# Substitutions in a minibinder against an Endozoicomonas HIT family protein

The target is a HIT family protein from Endozoicomonas, and the binder has 89 residues.

Target sequence: MFNHEPEGYPCPFCRILNSETEKKAEVLFETNSVFVCMPIHHKPASGPSLLIIPKQHVENIYDMDDSLLAELISLGKKMALAVKAAWKADGITLIQNNEPAGSQDVWHFHLHIKCRREGDNFWKAPMQRTAQALRKEWIDSFRRFMTGQSTPPVEDEA

Starting design: MREEVKKELEELFDKMEKLLEAAGYGELSDEDYEEFDKLYYEIKKLLIDYLKEQGDYKSAAILEDHEGSVTLVGQAYFLKYFYFKLFEN

Modelled complex:
Amino acid sequence: MFNHEPEGYPCPFCRILNSETEKKAEVLFETNSVFVCMPIHHKPASGPSLLIIPKQHVENIYDMDDSLLAELISLGKKMALAVKAAWKADGITLIQNNEPAGSQDVWHFHLHIKCRREGDNFWKAPMQRTAQALRKEWIDSFRRFMTGQSTPPVEDEA
Amino acid sequence: MREEVKKELEELFDKMEKLLEAAGYGELSDEDYEEFDKLYYEIKKLLIDYLKEQGDYKSAAILEDHEGSVTLVGQAYFLKYFYFKLFEN
């Protein structure tokens, strides 16, 4: 029980995958094994961020399959490039947290792709709940970006 | 004291869980988001104050630094982690 997900844990990421309505609303990009969505809080000076999440329910990095982990970090690179282009980030910070002492607050592995700006005071700046309308605007904007122009090359070559 | 704090926390967590359950763990209305946020900070304050009274300043600092989560479930269950730490050991 302690320092692990509790019995009957209502995993929010698995819930998204199990609902066609939630997938349509929340998923920004996906592969067979991984999906991307947006958290509900942000730091105003830094801007939006993304989450890269295995579709399989894996609690933390200690139980992650190595080949899935490699796929996740490769997608992390693709998403970092997309964030830089879509939101004009000055830099990108990647974070993955394990256990509460490591700042993990959802018991399902997720890799953060954080937009950074010069002077954003990222490590000390407060988080703010993203207004639902703004969050939807950011999601729609990112989807249009990925569909319209600076979409990274398709890697459908075997 | 301990039992009073425990009972108050359980009542607040029950209210928070009912909000989440009623929405099917999905998106909340603006009014329900406001109620959820009120409960989150109320529970957070009680947990921090009681952790400090128990001398667990490291846990209190971790919780003080937690301002939000990637999901509503993350906010709720991060608070529950400290409740379990206090009352289920």
């Amino acid at each position: 029980m302690f320092n692990h997900e509790p019995e009957g844990y209502p995993c929010p990421f698995c819930r998204i995958l199990n609902s066609e309505t939630e997938k349509k609303a929340e998923v920004l990009f996906e592969t067979n094994s991984v999906f991307v969505c947006m958290p509900i809080h942000h730091k105003p000076a830094s801007g939006p961020s993304l989450l890269i999440i295995p579709k399989q329910h894996v609690e933390n990095i200690y139980d992650m399959d190595d080949s899935l982990l490699a796929e996740l970090i490769s997608l992390g690179k693709k998403m970092a490039l997309a964030v830089k282009a879509a939101w004009k980030a000055d830099g990108i910070t990647l974070i993955q947290n394990n256990e509460p002492a490591g700042s993990q607050d959802v018991w399902h592995f997720h890799l953060h792709i954080k937009c950074r700006r010069e002077g954003d005071n990222f490590w000390k700046a407060p988080m703010q709940r993203t207004a639902q309308a703004l969050r939807k605007e950011w999601i729609d904007s990112f989807r249009r970006f990925m569909t319209g122009q600076s979409t990274p090359p398709v890697e459908d070559e075997a | 004291m301990r039992e009073e704090v425990k009972k108050e926390l359980e009542e607040l967590f029950d209210k928070m869980e009912k909000l989440l359950e009623a929405a099917g763990y999905g998106e909340l209305s603006d009014e329900d988001y406001e109620e959820f946020d009120k409960l989150y900070y109320e529970i957070k304050k009680l947990l921090i104050d009681y952790l400090k009274e128990q001398g667990d300043y490291k846990s209190a600092a971790i919780l003080e630094d937690h301002e939000g989560s990637v999901t509503l479930v993350g906010q709720a269950y991060f608070l529950k982690y400290f409740y379990f730490k206090l009352f289920e050991n």

All structures and outcomes here are model predictions, and none has been checked by experiment.

The binder's loop from H66 to T71 lies against the target's H41, D105 and nearby nonpolar residues. Helix 4 follows, running past the target's N-terminal segment and its loop from P100 to D105. Elsewhere, the binder's Y25 meets target P10, while the next loop residues and helix 2 face target R129 and Q132.

Each candidate carries a substitution in the current lead, the best design so far, which at first is the starting design.

## V70F

Does predicted binding go down after V70F? Yes, it drops sharply, so valine stays.

In the binder's loop, V70 packs against target F13, P39, L51 and H110. Phenylalanine keeps the backbone hydrogen bond to target I40 and the contact with P39, but trades the others for H112. The pocket probably suits a compact, branched side chain better than a large ring.

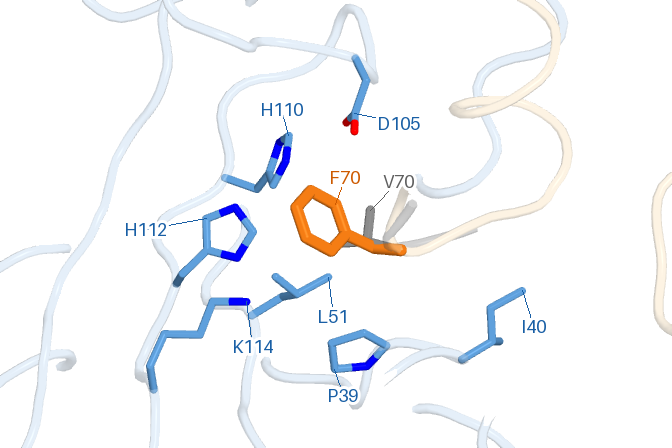
V70F near target P39, I40, L51 and H112, with the old side chain gray, the new one orange and target residues blue. Throughout, dashed lines are the polar contacts of just the one model drawn; some don't hold up in repeat predictions, and the text doesn't count them.

## V73M

True or false: V73M is expected to outperform the current lead. False, it underperforms by a wide margin and is dropped.

V73, early in helix 4, rests on target Y9 and P12. Methionine touches P10 and P12 instead, while binder Y25 loses its own contact with P10. The longer chain may intrude on a neighbour's space, even though it is also nonpolar.

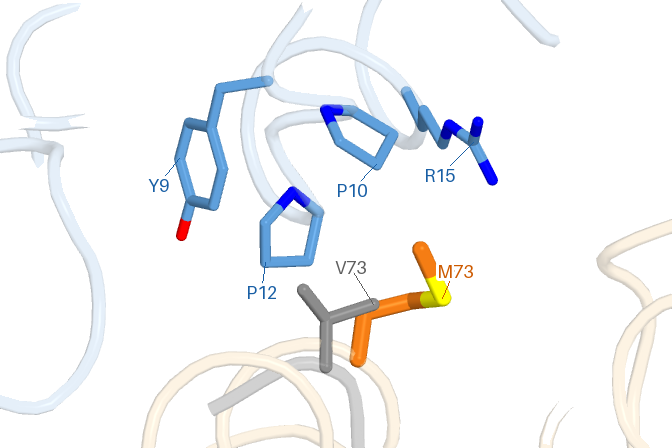
V73M with target Y9, P10, P12 and R15.

## F78Y

I need predicted binding at least as good as the current lead's. Does F78Y clear that bar? Yes, it roughly matches it, and the lead is unchanged.

Either ring on helix 4 packs against target P100, Q104 and D105. Tyrosine adds a hydrogen bond to the P100 backbone, while binder E67 loses its contacts with target P126 and M127. The shared ring packing seems to matter more than the hydroxyl.

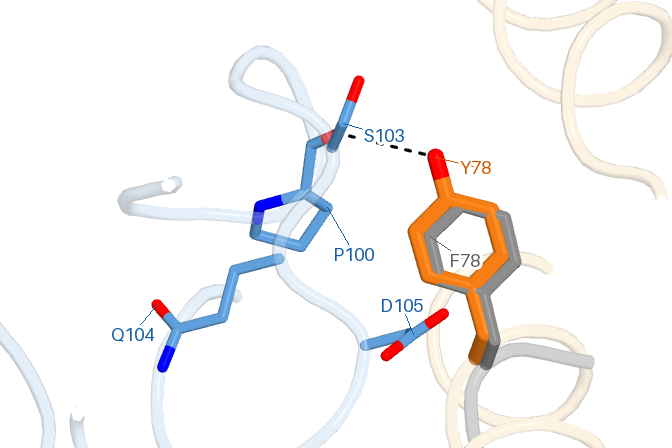
F78Y with target P100, Q104 and D105.

## Y81E

Does Y81E show enhanced predicted affinity over the current lead? No, it is greatly diminished, and tyrosine is retained.

Y81, further along helix 4, packs against target F2 and P100. Glutamate gives up both to touch and hydrogen-bond with target W107. Binder Y25 and V73 also lose target P10 and Y9, respectively. The new polar contact apparently cannot replace tyrosine's particular fit.

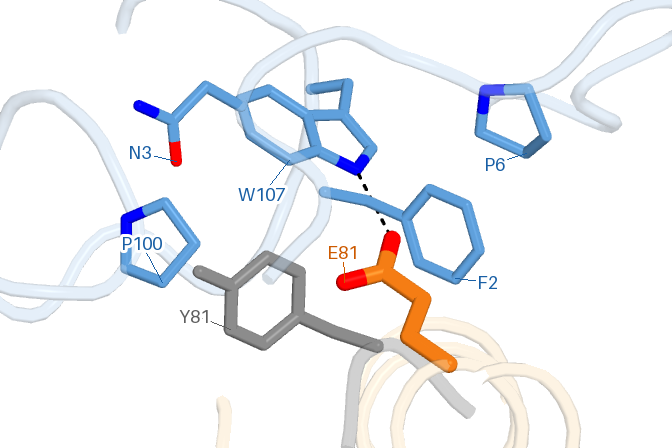
Y81E with target F2, P100 and W107.

## E27N

Is E27N a gain, a loss or neutral for predicted binding? It is a loss, and is set aside.

The binder's loop residue E27 lies against target Q132. Asparagine leaves that partner and hydrogen-bonds to target E26. It is shorter and uncharged, so it may be less suited to reaching the target helix that carries Q132 and the positive R135.

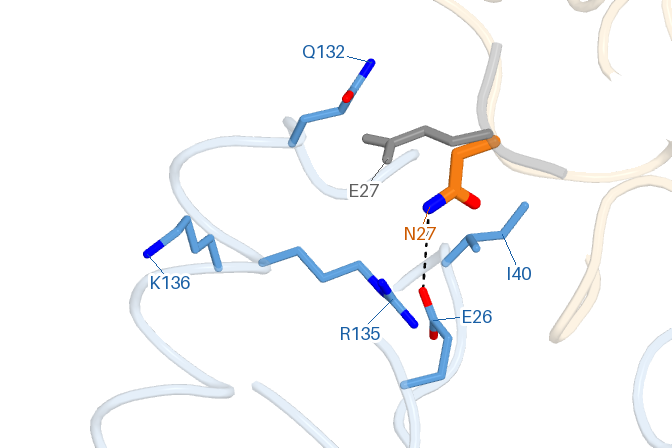
E27N with target E26, Q132 and R135.

## F84R

Does F84R lower predicted binding? No, it raises it, and this candidate becomes the current lead.

F84, late in helix 4, only grazes target P6. Arginine packs against target F2 and P6 and hydrogen-bonds to the backbone of F2 and H4. Its long stem and hydrogen-donating tip suit a loop with exposed carbonyls. That likely outweighs the packing lost between binder Y33 and target Q132, and between binder H66 and target D105.

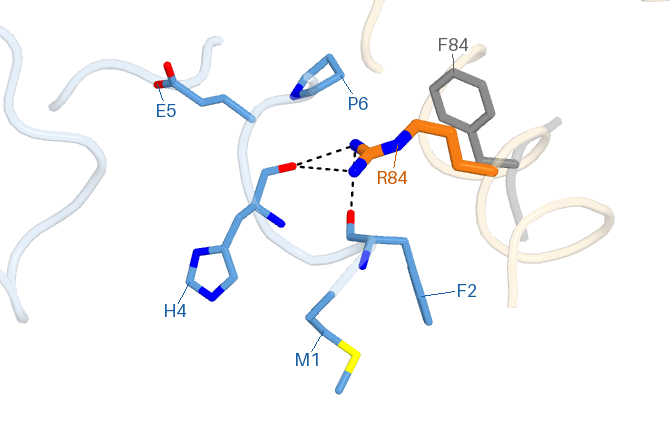
F84R with target F2, H4 and P6.

## Q75A

True or false: Q75A should bind better than the current lead in the model. False, the two about tie, so glutamine remains.

In the current lead, Q75 on helix 4 only brushes target I40 and H41. Alanine makes no lasting contact with the target. Glutamine therefore seems to contribute little at this stage.

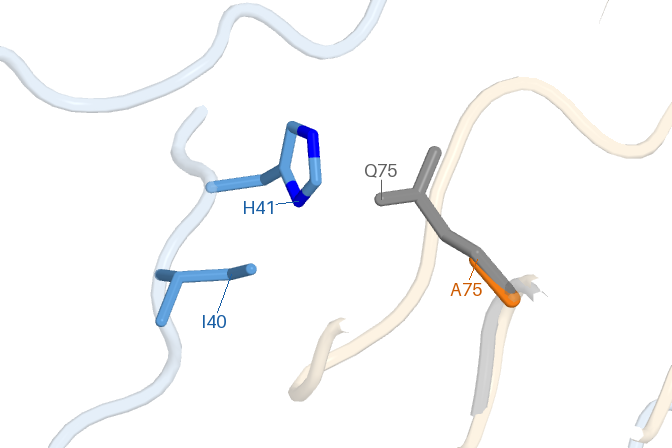
Q75A with target I40 and H41.

## I62W

Is I62W predicted to be at least as good as the current lead? No, it falls short and is not kept.

I62 on helix 3 makes light contact with target P100 and A101, and tryptophan packs more fully against both. However, binder F78 loses P100, and binder R84 loses its hydrogen bonds to the target's F2 and H4 backbone. The bulky ring may improve its own contact by unsettling helix 4.

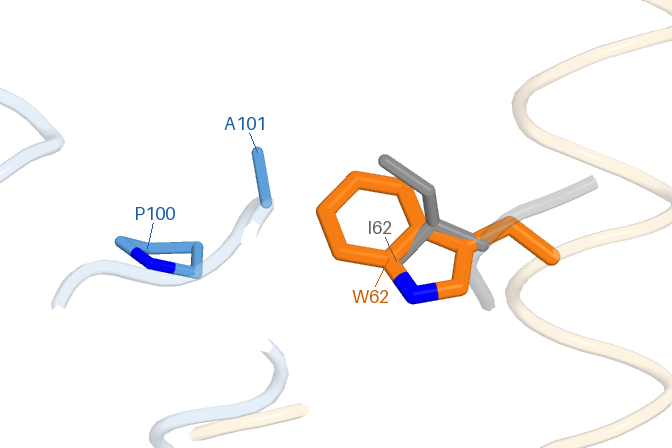
I62W with target P100 and A101.

## Y25N

Is the computed affinity enhanced by Y25N? No, it is much diminished, and the lead keeps tyrosine.

The binder's loop residue Y25 packs on target P10 and hydrogen-bonds through its backbone to target R15. Asparagine holds neither contact. Binder R84 also loses its hold on target F2 and H4, although some packing appears elsewhere. An aromatic face against proline plausibly helps position the binder along the target's N-terminal segment.

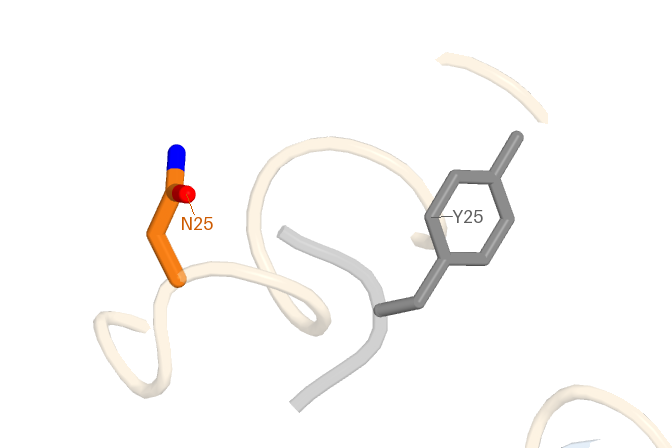
Y25N, with the old binder laid onto the new pose and no target residue close enough to draw.

## E67Y

How would you label E67Y for predicted binding: gain, loss or neutral? Neutral, so the lead stays as it is.

In the current lead, the binder's loop residue E67 skims target P126 and M127. Tyrosine settles against P126 alone. A ring against proline is reasonable chemistry, but this contact seems too peripheral to make a difference.

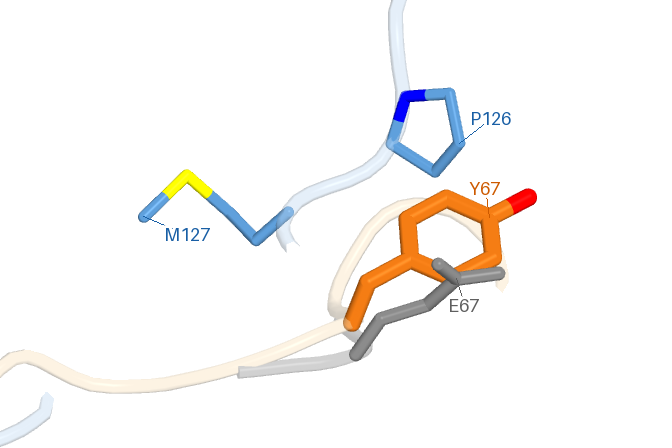
E67Y with target P126 and M127.

## Y81F

Does binding weaken in the model after Y81F? Yes, it weakens greatly, and tyrosine again stays.

Without the hydroxyl, this helix 4 ring keeps target F2 but leaves P100 for P6 and W107. Binder R84 loses its hydrogen bond to target F2. As with Y81E, binder Y25 and V73 lose target P10 and Y9. Neither a ring alone nor a polar side chain appears sufficient, though no hydrogen bond from tyrosine to the target is seen that would explain the hydroxyl's importance.

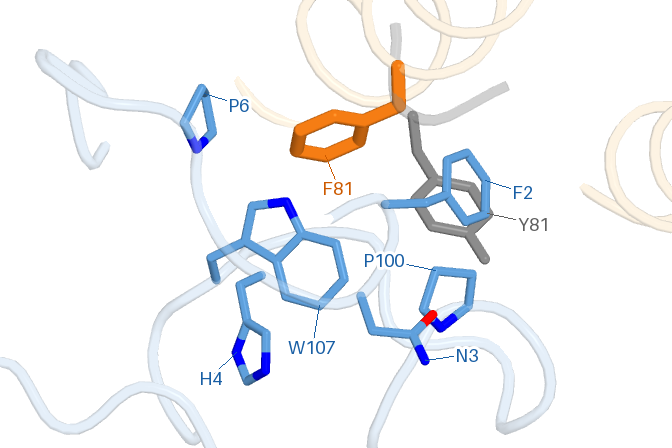
Y81F with target F2, P6, P100 and W107.

## G68L

True or false: G68L is predicted to beat the current lead. True, and it becomes the new lead, with F84R carried along.

G68, in the binder's loop, makes only glancing contact with target H41 and D105. Leucine packs against target H41 and M127, probably filling space that glycine leaves empty. Binder Y33 also gains a hydrogen bond to H41, the backbone of binder L28 gains one to target R129, and binder H66 packs on D105 again.

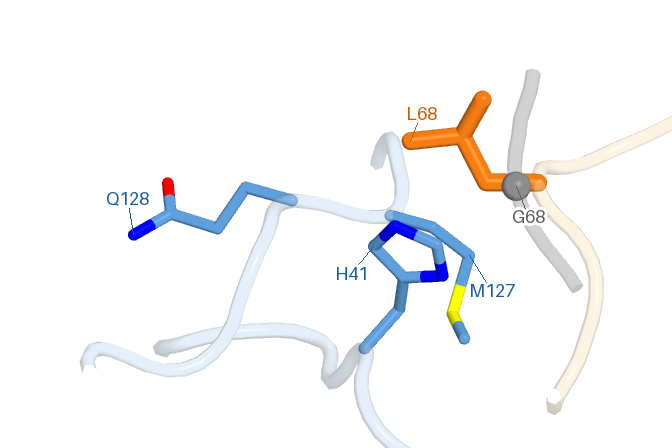
G68L with target H41 and M127.

## Y33A

I want no drop in predicted binding. Does Y33A meet that standard? No, it falls below the current lead and is discarded.

Y33 on helix 2 now hydrogen-bonds to target H41 and packs against target R129. Alanine still touches R129 but cannot make the hydrogen bond. Binder Q75 also loses its hydrogen bond to H41, and binder L28 its bond to R129. A salt bridge from binder D37 to R129 appears, but seemingly cannot replace the network around tyrosine.

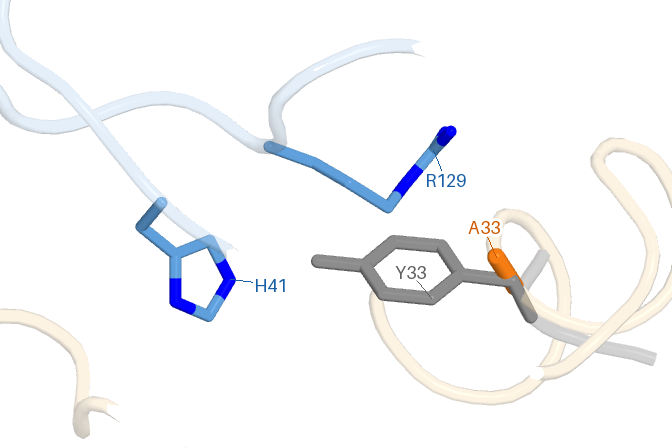
Y33A with target H41 and R129.

## K85H

Does K85H enhance the expected affinity? No, it diminishes it, so lysine is kept.

K85, near the end of helix 4, packs against target F2, probably using its flexible hydrocarbon stem. The shorter histidine hardly reaches that ring. Neighbouring binder R84 loses a hydrogen bond to the target's M1 backbone, and the more distant bonds from binder L28 to target R129 and binder Y33 to target H41 also disappear.

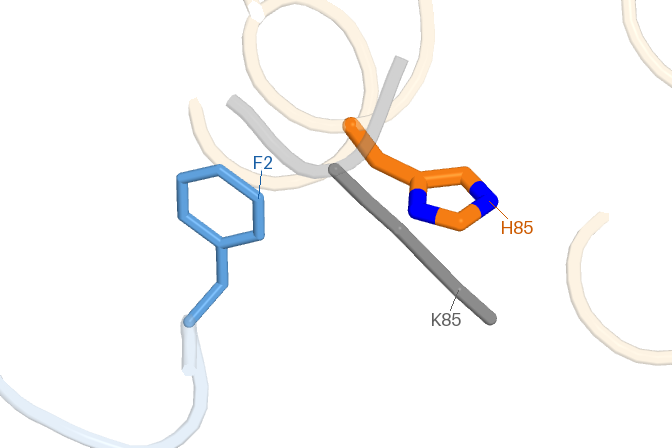
K85H with target F2.

## G74A

Gain, loss or neutral: what is predicted for G74A? A large loss, and glycine stays.

G74 on helix 4 lightly touches target D105 and V106, and alanine also brushes target P12. That local change is small, but binder Y25 loses its P10 packing and backbone hydrogen bond, packing on target R15 instead. Binder L28 loses its bond to target R129. The helix may sit so close that even a methyl group shifts it.

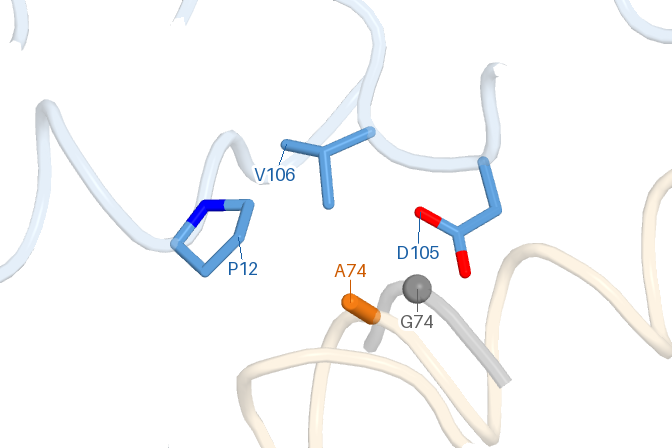
G74A with target P12, D105 and V106.

## N89L

Does predicted binding fall with N89L? No, it stays about level, and the lead is unchanged.

N89, the binder's C-terminal residue, packs on target F2, whereas leucine makes only faint contact. A chain end is often mobile, which may be why a more nonpolar side chain brings no benefit.

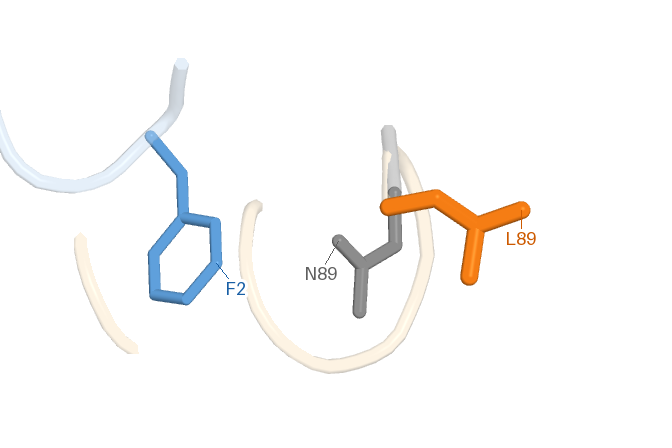
N89L with target F2.

## The final design

The best design overall combines F84R and G68L. It is predicted to bind far better than the starting design, and its interface is modelled with confidence.

Final sequence: MREEVKKELEELFDKMEKLLEAAGYGELSDEDYEEFDKLYYEIKKLLIDYLKEQGDYKSAAILEDHELSVTLVGQAYFLKYFYRKLFEN

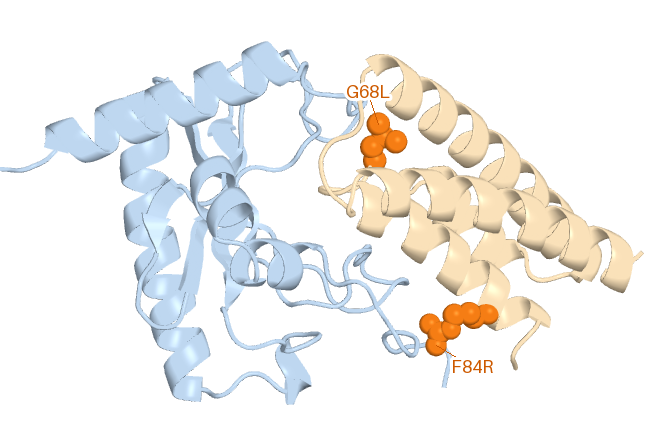
The whole final complex, with the target pale blue, the binder pale orange and side chains that differ from the start as orange spheres.

## What does this target want from a binder?

At the centre, the predictions favor a close fit: compact valines at binder positions 70 and 73, and glycine at 74. Leucine at 68 suits the space by target H41 and M127, supported by tyrosine at 33, which hydrogen-bonds to H41.

Along the target's N-terminal segment, they favor tyrosine at binder position 25 against P10, and tyrosine specifically at 81 against F2 and P100. Long side chains do well nearby, with arginine at 84 bonding to the target backbone and lysine at 85 lying on F2.

Glutamate is preferred to asparagine at binder position 27, where it ends up hydrogen-bonded to target Q132 and salt-bridged to R135. Position 78 accepts phenylalanine or tyrosine, and 67, 75 and 89 tolerate the substitutions tried.

The predictions argue against adding bulk at binder positions 62, 70, 73 and 74, or replacing the tyrosines at 25, 33 and 81. They favor new contacts where a residue scarcely reaches the target, provided the rest of the interface stays largely in place.